# Nanobody design against the UvrC GIY-YIG domain

Target, the GIY-YIG domain of UvrABC system protein C from Methanococcoides burtonii: ELPGVYLMKDISDNIIYIGKAKSLKKRVSQYFQSSKNHSSKTRAMVRKIADVDYIVTESEVAALILEANLVKKNRPHYNI

Starting binder, a 117-residue nanobody: DVQLVESGGGVVQPGGSLRLSCVASGYTSGLILYGWYRQAPGKEREKVAHINTRGNTNYADSAKGRFTISRDESKNTVYLQMNSLRPEDTAAYYCRATNGYFLIKYWGQGTLVTVSS

A model of the two together, with the target as the first chain:
């Protein structure tokens, strides 16, 4: 398991969502699985994802801090 | 351990059409995103279109109305139908796929498209 921060990007390479996870592979995959339980906002976001980048961190605490800093800097459309 | 092989490139007159194919093999069950990119001589590689495993598509402005991305799940193949081709579409076209479990991005070797009279 690899903790870290993932960056969802649209076709124009704009960051549209930033998230953290205990396990990057489980979290990212879940967005694209057949999931009738996704909110309409999440489904709209998934339709726009053209690329996913990630930053592995040494711990979950490091991921939390990095995620907060990147959200503040980038203000992605789908982050609340 | 995913291989992507593009085909369908070639030389075509302005206004013509080509259909690019990208066949994925190996461990394909984890792939979540497929895309076509292109790189013209002296330019940066740019995104052209993408399709996800749910069938959602998006296009760069340069491709809208002329190009159509599609996917045949049973053949693990992604297509790019290119119509109304212009000289500025001349580029090497690359297929890309992203594995959602390992966050690995795979590229094909590219197929050359030349639009000239």
């Amino acid at each position: 398991e690899l903790p870290g921060v993932y960056l969802m990007k649209d076709i124009s390479d704009n960051i549209i969502y930033i998230g953290k996870a205990k396990s990057l592979k489980k979290r990212v995959s879940q967005y694209f699985q057949s999931s009738k339980n996704h909110s309409s906002k999440t489904r709209a976001m998934v339709r726009k994802i053209a690329d996913v980048d990630y930053i592995v961190t040494e711990s979950e605490v490091a991921a939390l801090i990095l995620e907060a800093n990147l959200v503040k800097k980038n203000r992605p459309h789908y982050n609340i | 351990d995913v291989q992507l092989v593009e085909s369908g490139g070639g030389v075509v007159q302005p206004g013509g059409s080509l259909r690019l194919s990208c066949v994925a093999s190996g461990y394909t069950s984890g792939l979540i995103l497929y895309g076509w990119y292109r790189q013209a001589p002296g330019k940066e590689r740019e995104k052209v279109a993408h399709i996800n495993t749910r069938g959602n598509t998006n296009y760069a402005d340069s491709a809208k109305g002329r190009f159509t991305i599609s996917r045949d799940e049973s053949k693990n193949t992604v297509y790019l139908q290119m119509n109304s081709l212009r000289p500025e579409d001349t580029a090497a076209y690359y297929c890309r796929a992203t594995n959602g479990y390992f966050l690995i991005k795979y590229w094909g070797q590219g197929t050359l498209v030349t639009v000239s009279s």

The site combines an aromatic side chain, target Phe32, with basic helix residues such as Arg47 and a strand carrying Ala50, Asp51, Val52, Asp53 and Tyr54. The binder's CDR1 and CDR2 loops meet at target Phe32, while Arg96 and Lys105 of its CDR3 form salt bridges to the strand.

Numbering is sequential along each chain and follows no antibody scheme. Each step makes one or more swaps in the baseline, the best binder so far. Every structure and outcome here is computed, and none is measured.

## 1. Leucine at position 54

Let's talk about leucine in place of binder Arg54, a CDR2 residue that hydrogen-bonds to the backbone of target Gln33. It is predicted to help binding, and the variant becomes the baseline. Leucine rests against target Phe32, and covering that ring is probably worth more than the lost hydrogen bond.

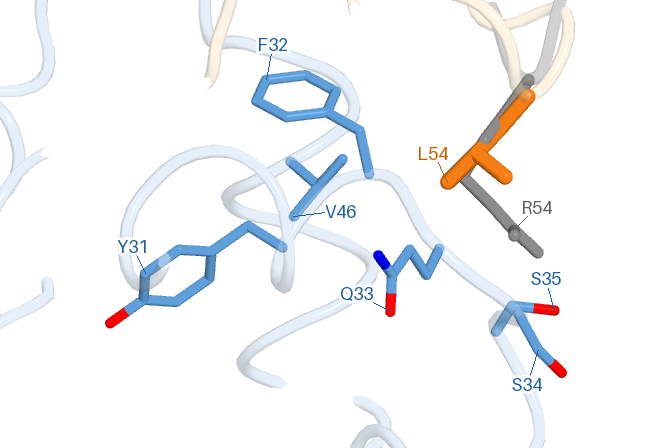
Leucine (new, orange) in place of binder Arg54 (old, gray), with target residues including Phe32, Gln33 and Ser34 in blue. These views use one predicted model apiece and draw its polar contacts as dashes; the description keeps to bonds found in a majority of the models.

## 2. Positions 33, 53, 96 and 101

This step puts tyrosine in place of binder Leu33, glutamine in place of Thr53, and valine in place of both Arg96 and Tyr101. The old residues, in order, touch target Phe32 and Ile49, graze Phe32, pair with Asp51 and touch Ser29. Together the swaps are expected to lower affinity sharply, so the baseline stays. The variant cannot be placed reliably on the target. Losing the salt bridge may contribute, but no swap can be singled out.

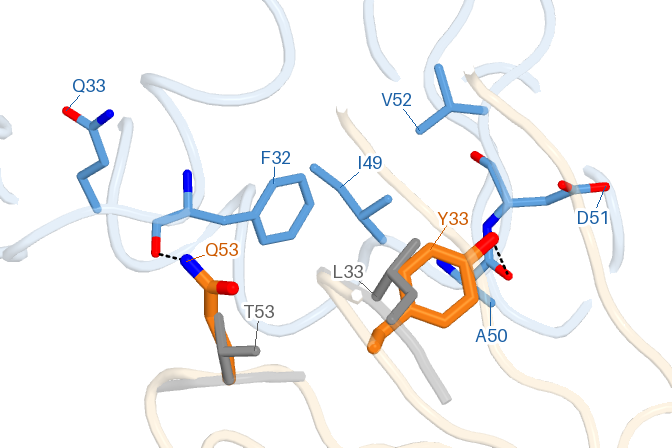
Tyrosine and glutamine in place of binder Leu33 and Thr53, with target Phe32, Ile49 and Asp51.

## 3. Methionine at position 103

Methionine goes in place of binder Leu103, which lies against target Val28 and Tyr54. In this variant the modelled hold on the target is about the same, and leucine stays. Methionine keeps both contacts and adds target Val52, suggesting that either hydrophobic chain suits this patch.

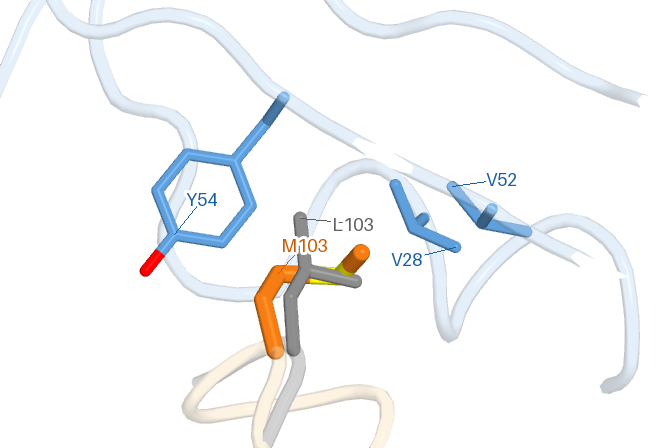
Methionine in place of binder Leu103, with target Val28, Val52 and Tyr54.

## 4. Valine at position 52

Let's talk about valine in place of binder Asn52, which sits against target Phe32. It is predicted to hurt binding badly and is dropped. No dependable bound arrangement emerges. Valine branches close to the backbone and has no polar group, and either feature might be unwelcome here.

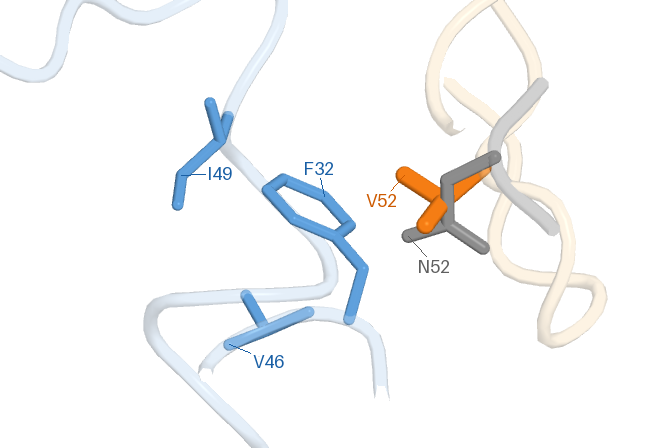
Valine in place of binder Asn52, overlaid on the earlier pose, with target Phe32, Val46 and Ile49.

## 5. Glutamine at position 101

Binder Tyr101, in CDR3, touches target Ser29. Glutamine in its place is expected to leave affinity essentially intact, and the baseline stays. Glutamine only brushes target Lys25 and Ser29, while binder Phe102 gains contact with that lysine, perhaps making up the difference.

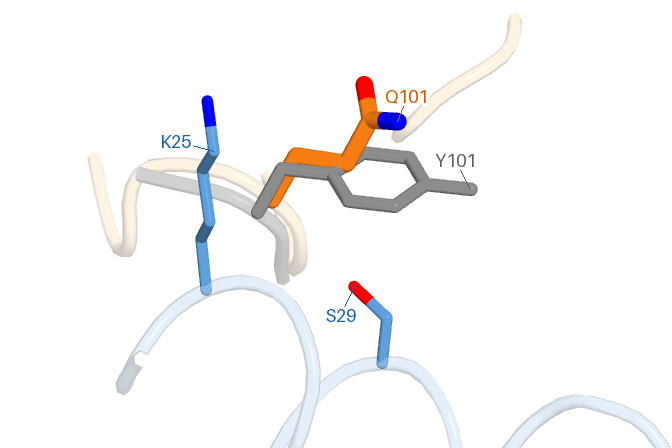
Glutamine in place of binder Tyr101, with target Lys25 and Ser29.

## 6. Leucine at position 98

Leucine goes in place of binder Thr98, a CDR3 residue with no lasting target contact. The variant's predicted hold is stronger, and it becomes the baseline. Leucine reaches target Val52, a hydrophobic pairing that likely explains the gain. Binder Arg96 also gains a hydrogen bond to the backbone of target Ala50, and binder Tyr101 meets target Lys26.

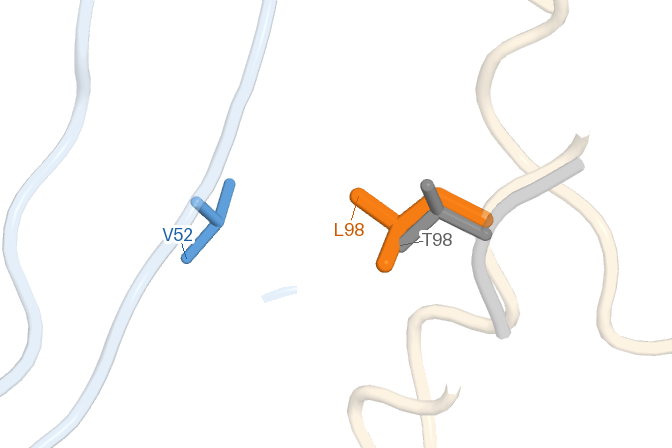
Leucine in place of binder Thr98, with target Val52.

## 7. Tyrosine at position 56

Let's talk about tyrosine in place of binder Asn56, which leans on target Arg47 from CDR2. It is predicted to hurt binding, so asparagine stays. The ring touches both target Val46 and Arg47, and these contacts do not explain the loss.

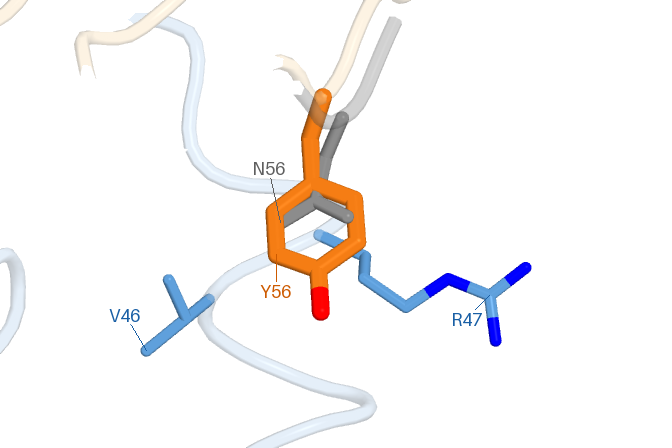
Tyrosine in place of binder Asn56, with target Val46 and Arg47.

## 8. Positions 32, 33, 56 and 102

The binder takes leucine in place of Ile32, arginine in place of Leu33, isoleucine in place of Asn56 and valine in place of Phe102. The old residues, in order, touch target Ser29 and Phe32, meet Ala50, lean on Arg47 and graze Lys25. The set is expected to lower affinity greatly and is dropped. Where the variant would sit is uncertain. A long, charged arginine may fit poorly beside target Ala50, though its effect is not isolated.

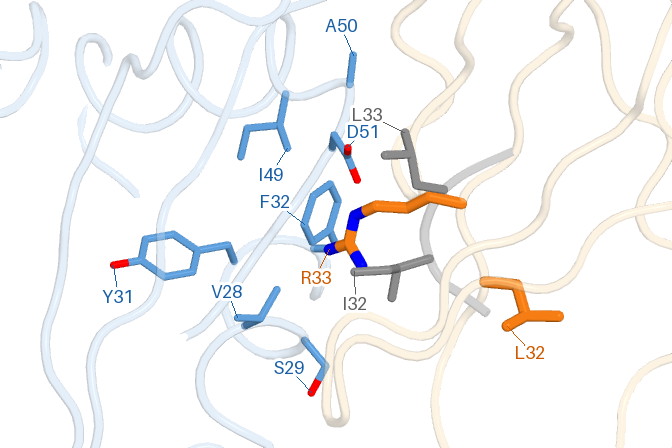
Arginine and leucine in place of binder Leu33 and Ile32, overlaid on the earlier pose, with target Ser29, Phe32 and Ala50.

## 9. Positions 33, 52, 56 and 103

The binder takes glycine in place of Leu33, serine in place of Asn52, tyrosine in place of Asn56 and methionine in place of Leu103. The first three old residues touch target Ala50, Phe32 and Arg47 respectively, and the last touches Val28 and Tyr54. In this variant the computed hold is stronger, and all four swaps enter the baseline.

Glycine makes no persistent contact, serine keeps target Phe32, tyrosine spans target Val46 and Arg47, and methionine meets target Leu24 and Tyr54. Binder His50 leaves target Ile49 and hydrogen-bonds to the backbone of Ala50 instead. Binder Asn58 gains target Ile11 and Lys48, while binder Tyr101 loses target Lys26.

Tyrosine alone was unfavorable and methionine alone neutral, so context seems to matter. The smaller residues at binder positions 33 and 52 may let CDR2 settle differently, but the credit belongs to the set.

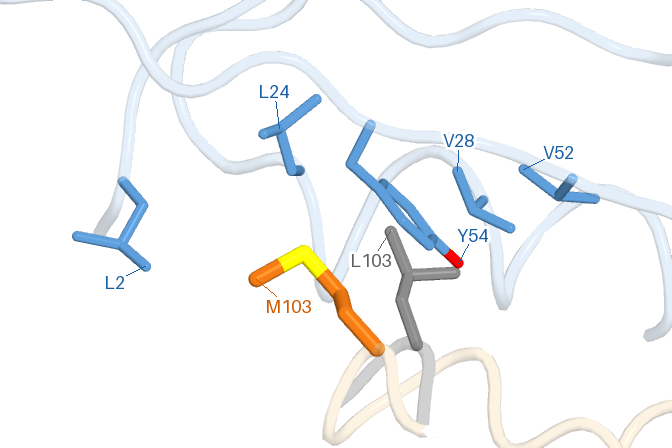
Methionine in place of binder Leu103, with target Leu24, Val28 and Tyr54.

## 10. Phenylalanine at position 53

Let's talk about phenylalanine in place of binder Thr53, which only skims target Phe32. It is predicted to hurt binding and is dropped. The new ring finds no stable partner on the target, so it may simply add exposed hydrophobic bulk.

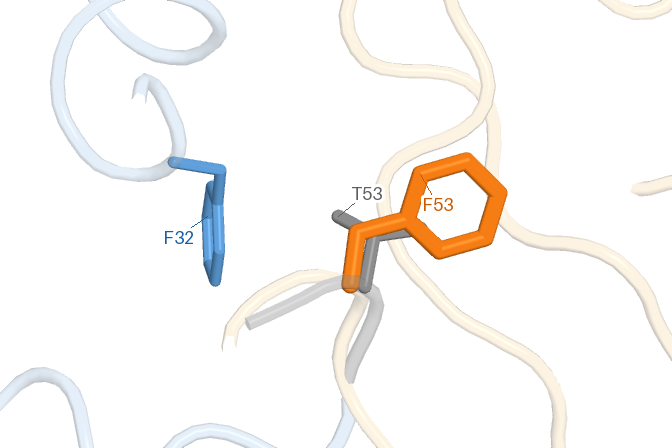
Phenylalanine in place of binder Thr53, with target Phe32.

## 11. Glutamine at position 101

Binder Tyr101 now rests on target Lys25. Glutamine in its place is expected to leave affinity about level, and tyrosine stays. Glutamine makes only glancing contact with target Lys25 and Ser29, which suggests that the ring contributes little.

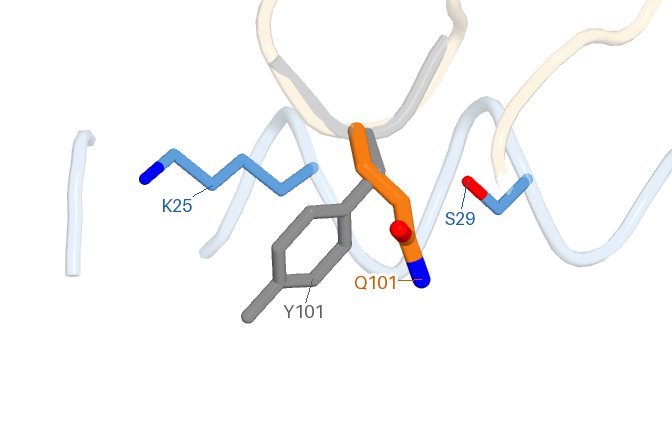
Glutamine in place of binder Tyr101, with target Lys25 and Ser29.

## 12. Phenylalanine at position 101

Phenylalanine in place of binder Tyr101 removes the hydroxyl from the residue touching target Lys25. The variant's predicted hold is roughly unchanged, and the baseline stays. The ring lightly brushes target Lys25 and Ser29, and the hydroxyl appears dispensable.

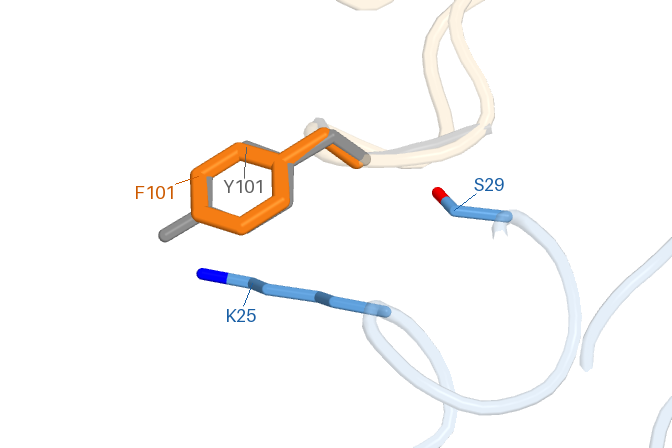
Phenylalanine in place of binder Tyr101, with target Lys25 and Ser29.

## 13. Arginine at position 101

Let's talk about arginine in place of binder Tyr101, the neighbor of target Lys25. It makes no clear difference to predicted binding and is not kept. Arginine hydrogen-bonds to target Ser29 through its own backbone, consistent with a position where the side chain matters little.

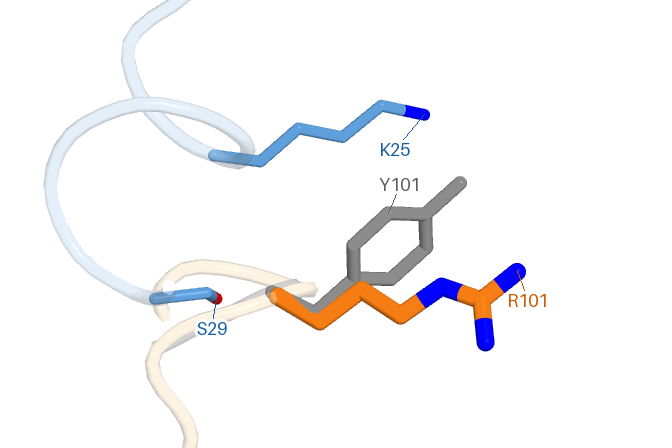
Arginine in place of binder Tyr101, with target Lys25 and Ser29.

## 14. Aspartate at position 56

Binder Tyr56 lies across target Val46 and Arg47. Aspartate in its place is expected to leave affinity much as it is, so tyrosine stays. Aspartate keeps target Arg47 and forms a salt bridge with target Arg43, which may offset the lost valine contact.

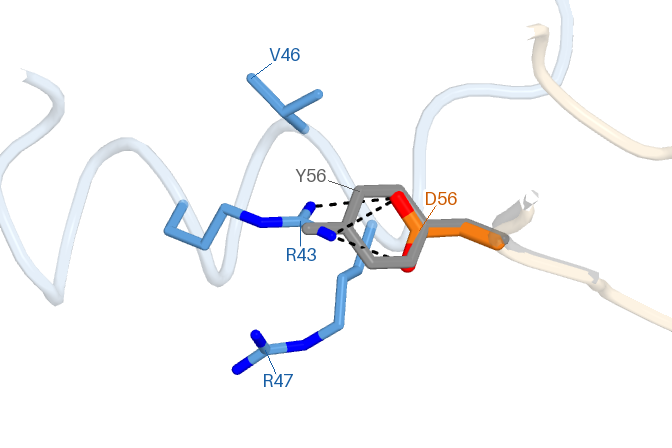
Aspartate in place of binder Tyr56, with target Arg43, Val46 and Arg47.

## 15. Tyrosine at position 52

Tyrosine goes in place of binder Ser52, which touches target Phe32. In this variant the modelled hold is far weaker, and serine stays. No trustworthy complex is predicted, possibly because the ring needs more room than this position offers.

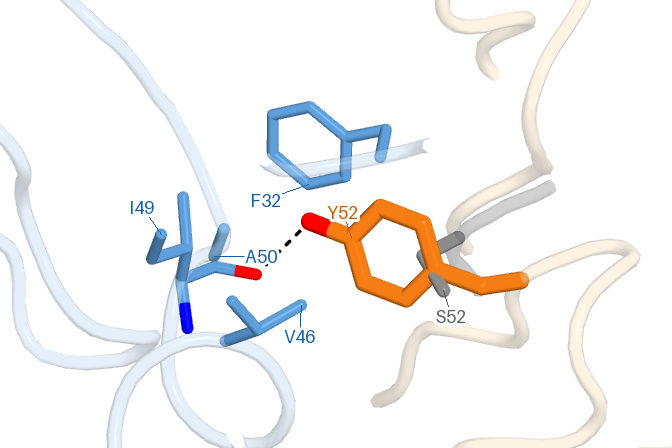
Tyrosine in place of binder Ser52, with target Phe32, Val46, Ile49 and Ala50.

## 16. Positions 32, 52, 54 and 56

Let's talk about glutamate in place of binder Ile32, isoleucine in place of Ser52, glycine in place of Leu54 and arginine in place of Tyr56. The first three old residues touch target Phe32, the leucine also reaches target Ser34, and the tyrosine covers target Val46 and Arg47. The set is predicted to hurt binding severely and is dropped.

The binder shifts on the target. Glutamate and glycine hold no regular contacts, isoleucine meets target Ala50, and arginine hydrogen-bonds to the backbone of target Arg47, a bond that binder Asn58 loses. Binder Lys47 lets go of target Ile11 and Asp51, and new contacts from binder His50 and Tyr101 do not compensate. Dismantling the cluster around target Phe32 is a plausible shared cause.

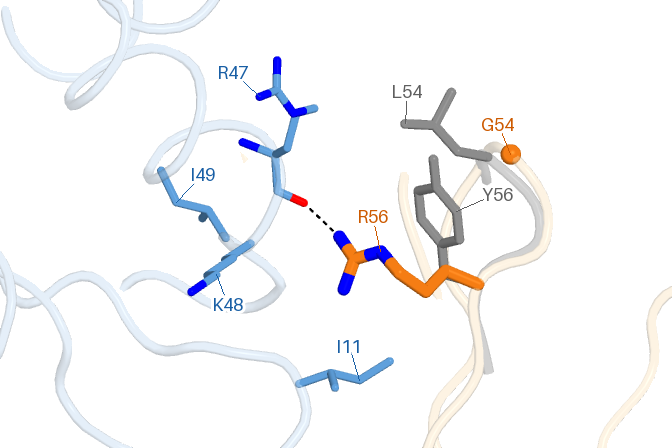
Arginine and glycine in place of binder Tyr56 and Leu54, with the old binder overlaid on the new pose beside target Ile11, Arg47, Lys48 and Ile49.

## 17. Aspartate at position 54

Binder Leu54 contacts target Phe32 and Ser34. Aspartate in its place is expected to lower affinity steeply, so leucine stays. Aspartate does not engage the target, and binder Ser52, Tyr56 and Asn58 lose target Phe32, Val46 and Lys48 respectively, although the tyrosine gains a hydrogen bond to target Arg47. Leucine outperforms both charged residues tried here, probably because the target's ring favors a nonpolar neighbor.

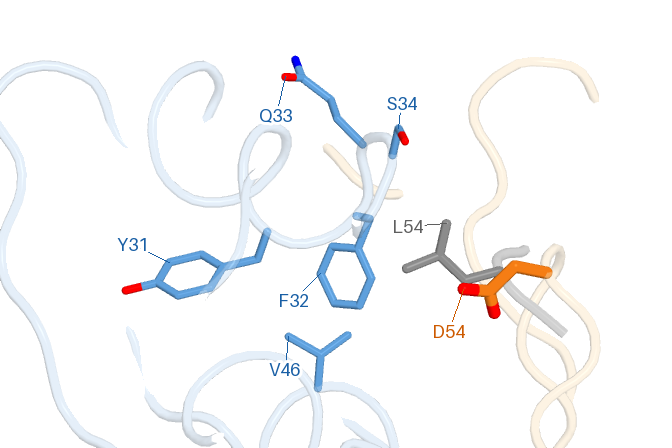
Aspartate in place of binder Leu54, with target Phe32, Ser34 and Val46.

## 18. Arginine at position 52

Arginine goes in place of binder Ser52, beside target Phe32. The variant's predicted hold is much weaker, and the baseline stays. Its placement on the target is unresolved. With valine and tyrosine also faring badly, the position seems to need a compact polar residue.

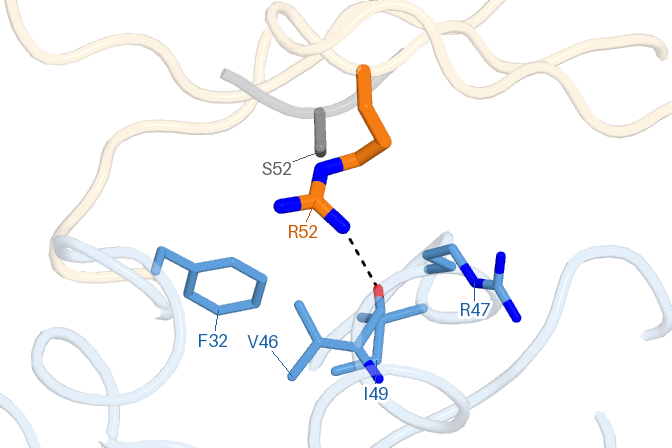
Arginine in place of binder Ser52, with target Phe32, Val46, Arg47 and Ile49.

## The resulting design

The best design is the baseline from step 9, predicted to bind far better than the start. It carries Gly33, Ser52, Leu54, Tyr56, Leu98 and Met103, and its interface is modelled with confidence.

Final sequence: DVQLVESGGGVVQPGGSLRLSCVASGYTSGLIGYGWYRQAPGKEREKVAHISTLGYTNYADSAKGRFTISRDESKNTVYLQMNSLRPEDTAAYYCRALNGYFMIKYWGQGTLVTVSS

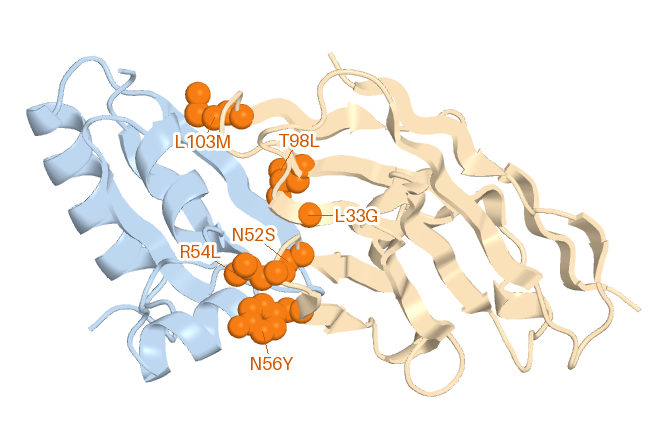
The whole final complex, with the target pale blue, the binder pale orange and side chains that differ from the start as orange spheres.

## What this target wants from a binder

The predictions favor enclosing target Phe32 with binder Ile32, a hydrophobic leucine at 54 and a small polar residue at 52. They also favor aliphatic side chains in CDR3: leucine at 98 against target Val52, and leucine or methionine at 103 against target Tyr54.

Positive binder residues complement the target's acids in the final model. Arg96 pairs with target Asp51, Lys105 with target Asp51 and Asp53, and framework Lys47 with target Asp13 and Asp51. Binder His50 and Asn58 add hydrogen bonds to the target backbone. None of these five is tested alone.

Binder position 101 tolerates aromatic, polar and positive side chains. Position 56 depends on its surroundings, accepting tyrosine or aspartate in the final design. The predictions favor avoiding bulky or beta-branched residues at binder position 52, phenylalanine at 53 and charge at 54.